Nanobody variants against transcription factor E from Methanococcus aeolicus

The target is the HTH TFE/IIEalpha-type domain of transcription factor E from the archaeon Methanococcus aeolicus. Its binding site spans helices bearing basic side chains and strands rich in aromatic ones.

Target sequence: NNPIIQQVLLEILGDDINGFNVLEALTELTEVTDDEISRQLDLKLNTVRKLLYKLYDARLVDYNREKDEETNWYSYTWRATFTKLP

Starting nanobody: EVQLVESGGGLVQPGGSLRLSCAASGFTFSEYDMSWVRQAPGKGLEWVATISDEGYFRDYVDSVQGRFTISRDNAKKSLYLQMNSLRAEDTAVYYCARIEEDGFYYYVDLAKRGQGTLVTVSS

All structures and effects on binding here are computed rather than measured, and may be mistaken. Numbering runs sequentially along each chain and follows no antibody scheme. Each mutant is made from, and compared with, the reference, meaning the best design so far.

What does Y105I in CDR3 do to the starting nanobody? It is expected to bind about equally well, so the reference stays. Binder Tyr105 only grazes target Arg49 and Tyr76, whereas isoleucine rests against target Trp73, and binder Tyr106 gains a hydrogen bond to target Tyr53. These added contacts bring no clear benefit.

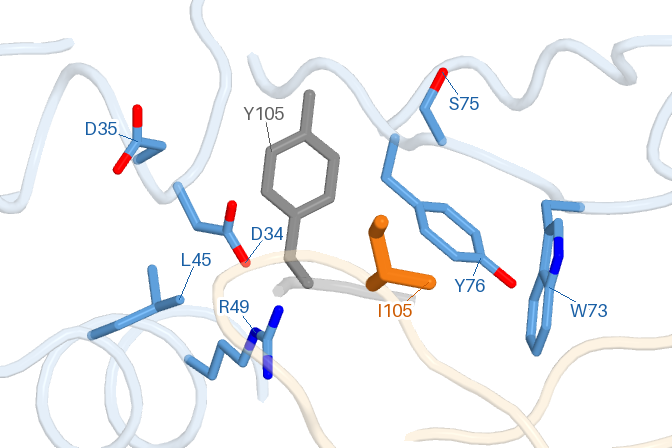
Y105I, with the old side chain gray, the new one orange and target residues, including Arg49, Trp73 and Tyr76, blue. Dashes in these pictures mark polar contacts in a single prediction; the description keeps to bonds found in a majority of the models.

How does E101I in CDR3 fare? This mutant is expected to be a stronger binder and becomes the reference. The glutamate hardly reaches target Asn46 and Arg49, while isoleucine lies against Arg49. Binder Asp102 and Tyr105 also gain contact with target Trp73, and binder Phe104 with target Ser75, suggesting that the nonpolar side chain helps seat the whole loop.

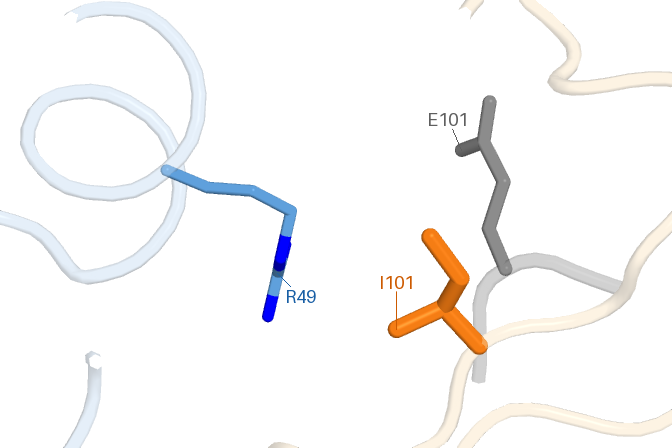
E101I beside target Arg49, with the old binder laid onto the new pose.

What follows from D59I in CDR2? A far weaker binder is expected, and the aspartate stays. Binder Asp59 hydrogen-bonds to target Tyr63 and Tyr76 and forms a salt bridge with target Arg65. Isoleucine can do neither, which probably explains the loss, although the mutant cannot be placed reliably on the target.

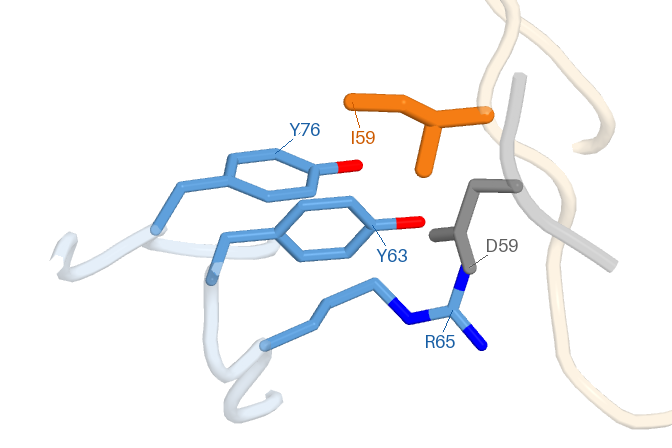
D59I with target Tyr63, Arg65 and Tyr76.

How does I101P in CDR3 compare? The proline mutant is expected to be a weaker binder, so isoleucine is kept. Packing against target Arg49 dwindles to a glancing touch, binder Asp102 and Phe104 leave target Trp73 and Ser75, and binder Tyr106 loses its backbone hydrogen bond with target Tyr74. Proline's constrained backbone may distort the loop.

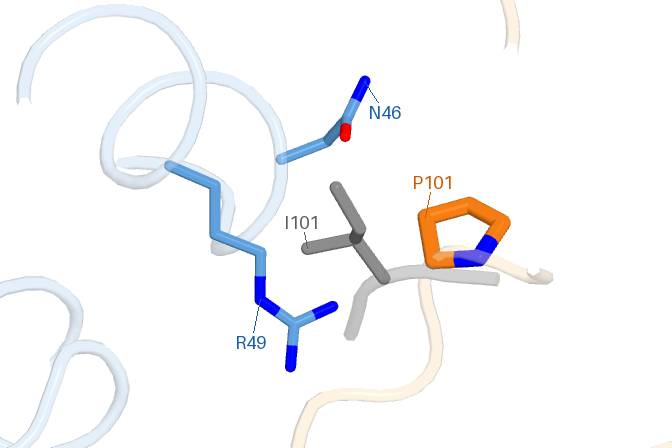
I101P near target Asn46 and Arg49, with the old binder laid onto the new pose.

What happens with G103I in CDR3? It is expected to bind more weakly and is dropped. The backbone of binder Gly103 hydrogen-bonds to target Arg49, which isoleucine merely brushes, and binder Ile101, Asp102 and Phe104 all lose contacts. The loop may need glycine's small size or backbone freedom here.

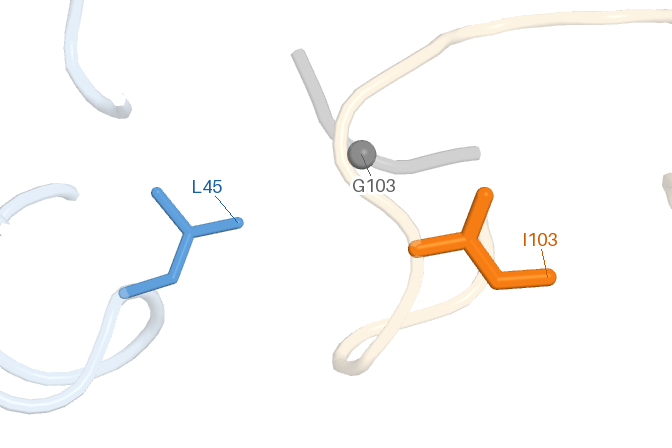
G103I with target Leu45.

What is the effect of D33F in CDR1? The mutant is expected to be a much weaker binder and is set aside. The aspartate's hydrogen bond to target Tyr53 gives way to nonpolar contact, while binder Ile101 and Phe104 lose their hold on target Arg49 and Ser75. The bulky ring plausibly disturbs the seating of CDR3.

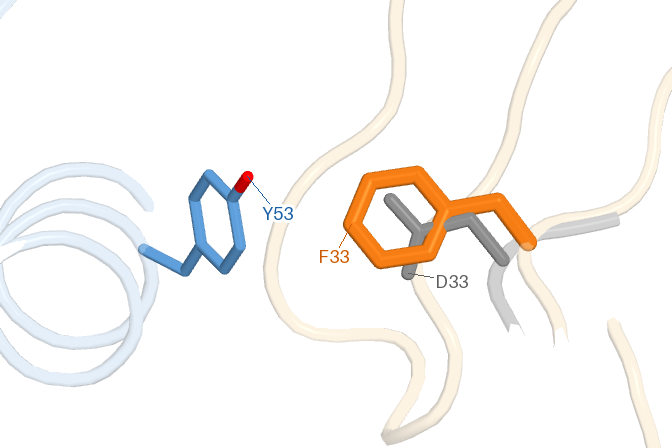
D33F beside target Tyr53.

Where does Y106P in CDR3 lead? Weaker binding is expected, so tyrosine remains. Binder Tyr106 hydrogen-bonds to target Arg49 and Tyr53, pairs its backbone with target Tyr74 and leans on target Tyr76. Proline instead meets target Trp73, and the nanobody shifts. Its lack of both a hydroxyl and a backbone NH is a likely cause.

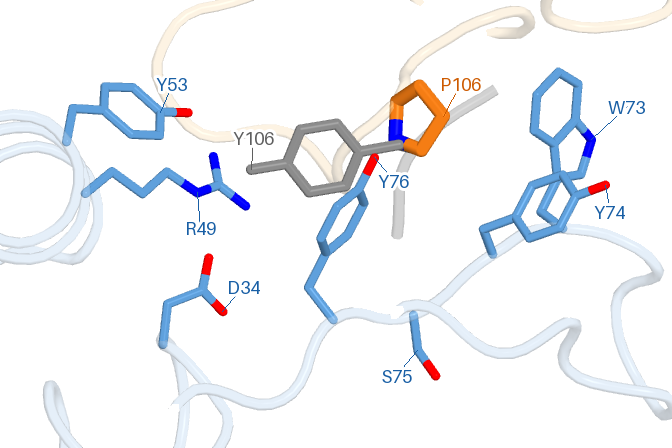
Y106P among target residues including Arg49, Tyr53, Trp73, Tyr74 and Tyr76.

How does Y56H in CDR2 turn out? Expected binding is essentially unchanged, as is the reference. Both rings lie against target Tyr53, Lys54 and Asp57, and histidine adds a hydrogen bond to Asp57. That bond may do little more than replace bonds to water.

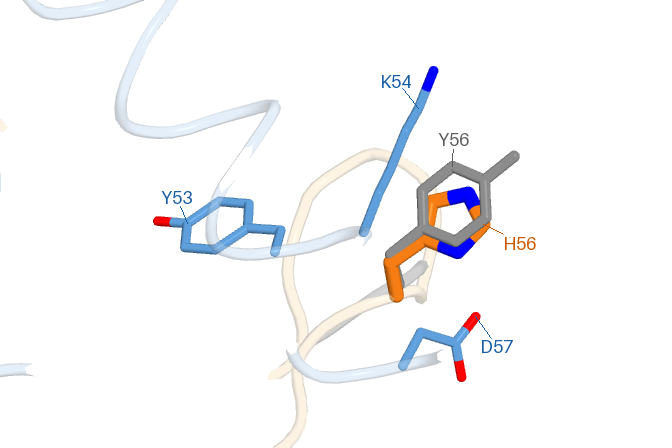
Y56H with target Tyr53, Lys54 and Asp57.

What does F57W do in CDR2? It is expected to give a weaker binder, and phenylalanine is retained. Either ring sits among target Tyr53, Tyr56, Tyr63, Tyr76 and Trp78. Elsewhere, target Trp73 trades binder Asp102 and Tyr105 for binder Trp47 and Val108, and binder Phe104 leaves target Ser75. The larger ring may fit only at some cost to CDR3.

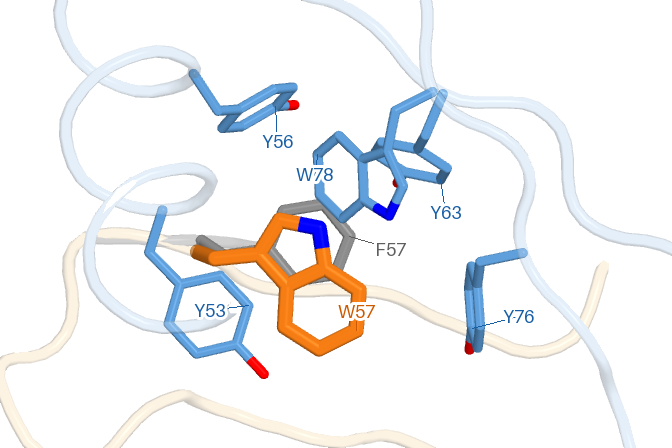
F57W among target Tyr53, Tyr56, Tyr63, Tyr76 and Trp78.

What comes of D53Y in CDR2? This mutant is expected to be a weaker binder and is not kept. Binder Asp53 forms a salt bridge with target Lys50, whereas tyrosine simply rests against target Lys50 and Tyr53, and some CDR3 packing is lost. The added surface apparently cannot replace the charge pair.

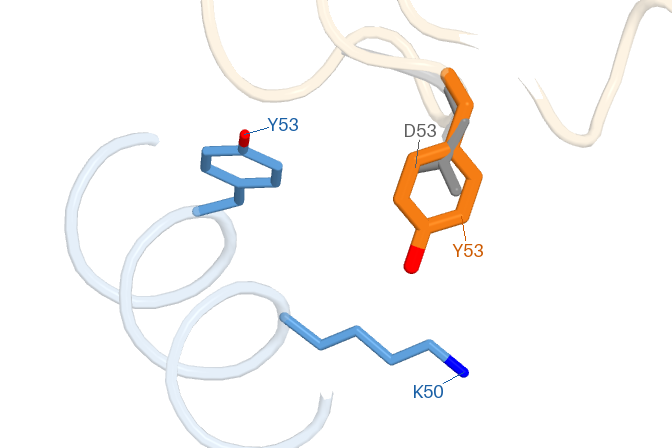
D53Y beside target Lys50 and Tyr53.

How does I101Y in CDR3 fare? Binding is expected to weaken, so binder Ile101 stays. Tyrosine contacts target Leu45 in place of Arg49, and the pose moves. Binder Asp33 gains a salt bridge with target Arg49, but binder Asp102 and Phe104 lose their packing. Taken with glutamate and proline, this suggests a need for a compact nonpolar residue without proline's constraints.

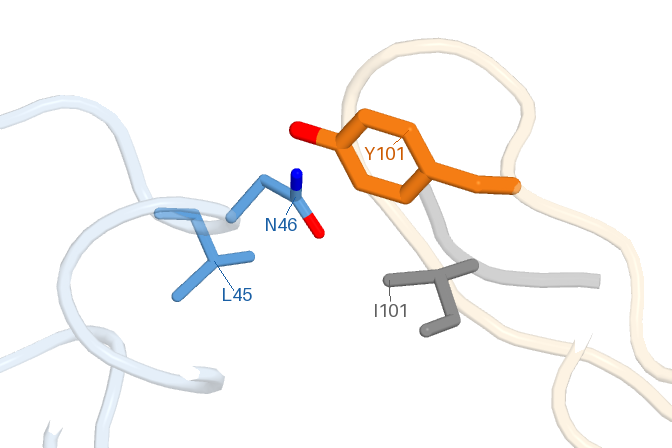
I101Y near target Leu45 and Asn46, with the old binder laid onto the new pose.

What if F57I in CDR2 comes with Y107W in CDR3? The pair is expected to make a far weaker binder, and neither is kept. In the reference, binder Phe57 fills the target's aromatic cluster and binder Tyr107 touches target Trp73. The mutant has no dependable modelled arrangement. Losing the phenyl ring is a plausible cause, but neither substitution is tested alone.

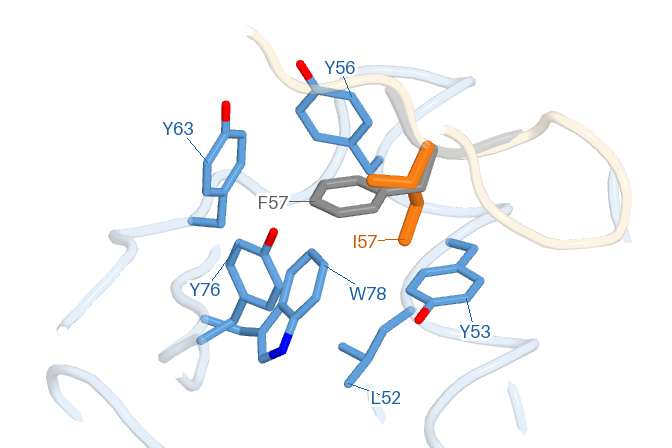
F57I laid onto the earlier design's pose, with target residues including Tyr53, Tyr63 and Trp78.

How do R58Y in CDR2 and G103E in CDR3 act together? Much weaker binding is expected, and both are dropped. Binder position 58 makes little contact either way. Binder Glu103 exchanges glycine's backbone bond to target Arg49 for a salt bridge with target Lys44, as the pose shifts and binder Asp102 and Phe104 lose contacts. G103I makes the glycine's loss suspect, though R58Y may contribute.

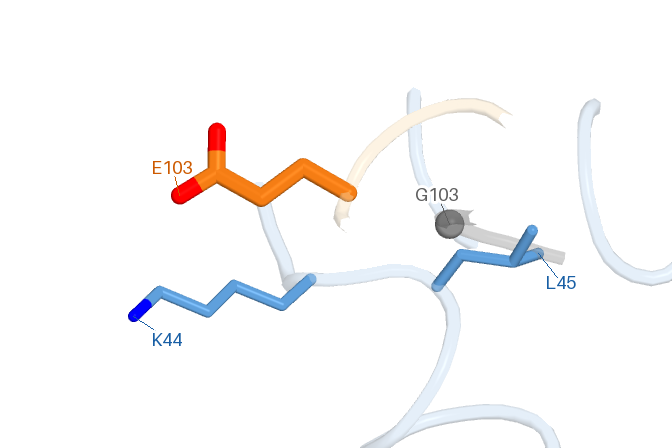
G103E near target Lys44 and Leu45, with the old binder laid onto the new pose.

What results from F104N with Y105I in CDR3? A stronger binder is expected, and this becomes the reference. Binder Phe104 lies against target Asp35 and Ser75, while asparagine only skims the surface. Binder position 105 keeps target Trp73 and swaps Ser75 for Asp68, and binder Val108 replaces Asp102 against that tryptophan. Y105I alone is neutral in the starting design, so the gain could reflect F104N, the pairing or the presence of binder Ile101.

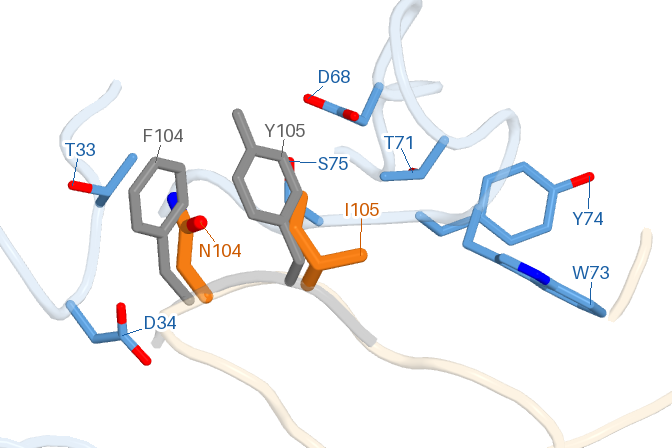
F104N and Y105I with target residues including Asp34, Asp68, Trp73 and Ser75.

What does R58K in CDR2 bring? The mutant is expected to be neither stronger nor weaker, and arginine stays. Both side chains scarcely reach target Tyr56 and Tyr63, though binder Asp59 gains packing against target Arg65. Keeping the same charge at a peripheral position probably changes little.

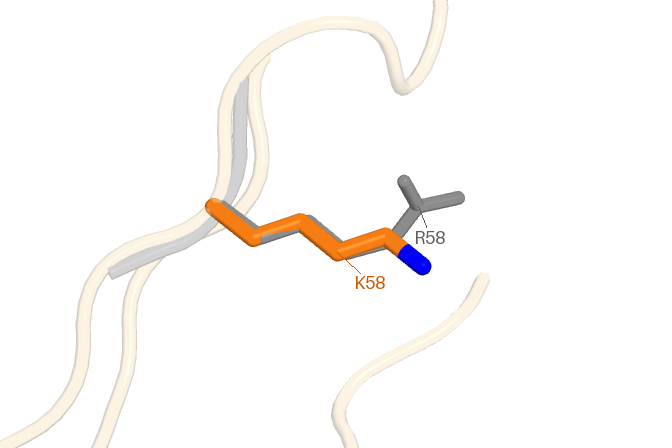
R58K, with no target residue close enough to be drawn.

How does D33M in CDR1 combine with I105E in CDR3? Comparable binding is expected, so neither carries forward. Methionine settles against target Tyr53, which binder Asp33 only grazes in this reference. Glutamate keeps isoleucine's contact with target Trp73 but loses the like-charged Asp68. The substitutions could each be neutral, or they could cancel.

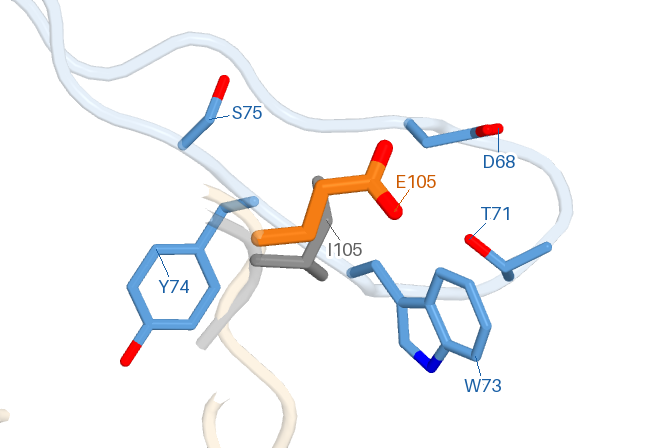
I105E with target residues including Asp68, Thr71 and Trp73.

What happens with S52D in CDR2? It is expected to be a similar binder, leaving the reference in place. Serine and aspartate both sit against target Tyr53, and the added charge finds no new partner. Either small polar residue seems acceptable.

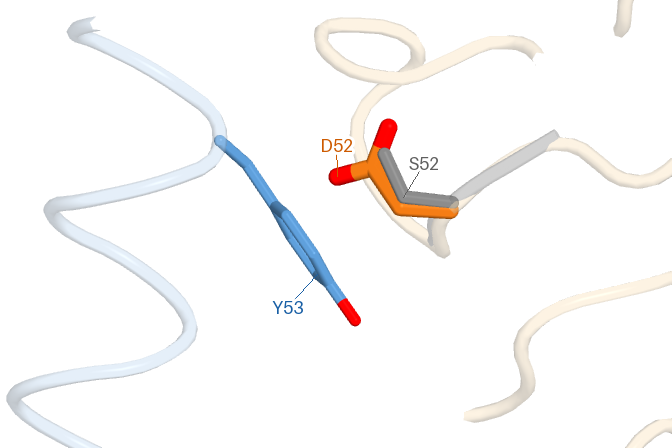
S52D beside target Tyr53.

What is the effect of Y106K in CDR3? This mutant is expected to be a far weaker binder and is discarded. Lysine keeps the hydrogen bond to target Tyr53 but loses tyrosine's backbone pairing with target Tyr74 and its contact with target Tyr76. It also puts positive charge beside target Arg49, whose bond to binder Gly103 disappears. Repulsion probably compounds the loss of the ring.

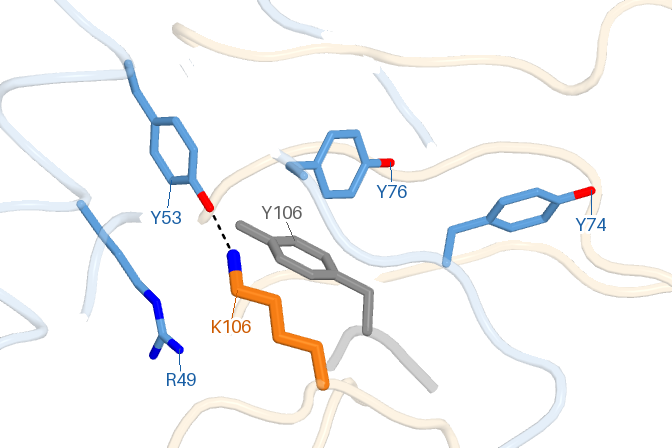
Y106K with target Arg49, Tyr53, Tyr74 and Tyr76.

How does D33S in CDR1 compare? It is expected to be a stronger binder and becomes the reference. Both aspartate and serine make only marginal contact with target Tyr53, and binder Asp59 gains packing against target Arg65. That packing also appears in mutants that do not improve, so the contacts do not explain this result.

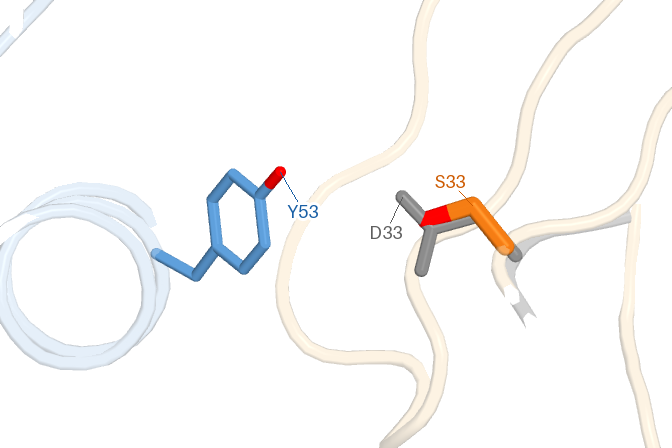
D33S beside target Tyr53.

The best design overall carries D33S, E101I, F104N and Y105I. It is expected to be a far stronger binder than the start, and its interface is modelled with confidence.

Final sequence: EVQLVESGGGLVQPGGSLRLSCAASGFTFSEYSMSWVRQAPGKGLEWVATISDEGYFRDYVDSVQGRFTISRDNAKKSLYLQMNSLRAEDTAVYYCARIEIDGNIYYVDLAKRGQGTLVTVSS

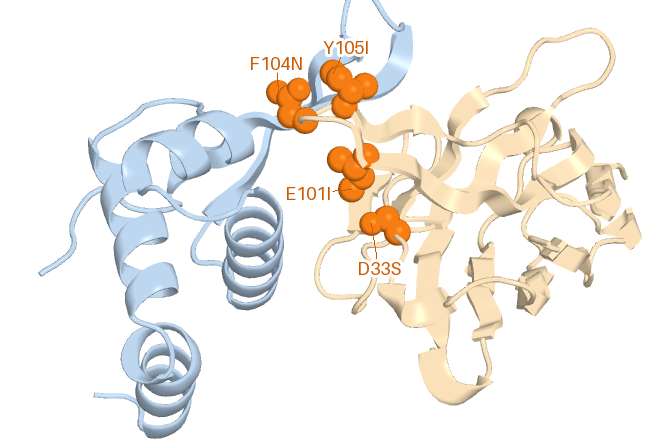
The whole final complex, with the target pale blue, the binder pale orange and side chains that differ from the start as orange spheres.

For this target, the predictions favor a CDR2 that combines an aromatic anchor with acidic side chains. Binder Phe57 suits the target's aromatic cluster better than tryptophan does. Binder Asp59 links target Tyr63, Arg65 and Tyr76, while binder Asp53 pairs with target Lys50. The nanobody's framework adds support around target Arg65 through its own Trp47, Tyr60 and Asp62. Binder positions 52, 56 and 58 tolerate the modest changes tried singly.

In the binder's CDR3, the predictions favor isoleucine at 101 and glycine at 103, both facing target Arg49, and tyrosine at 106 to bridge target Tyr53, Tyr74 and Tyr76. Binder Asn104 and Ile105 are favored as a pair, with the isoleucine joining other nonpolar side chains around target Trp73. In CDR1, a small serine is preferred at 33. The changes to avoid in the binder are bulky rings at 33 or 101, proline at 101 or 106, a large side chain at 103, loss of the acids at 53 or 59, and positive charge next to target Arg49.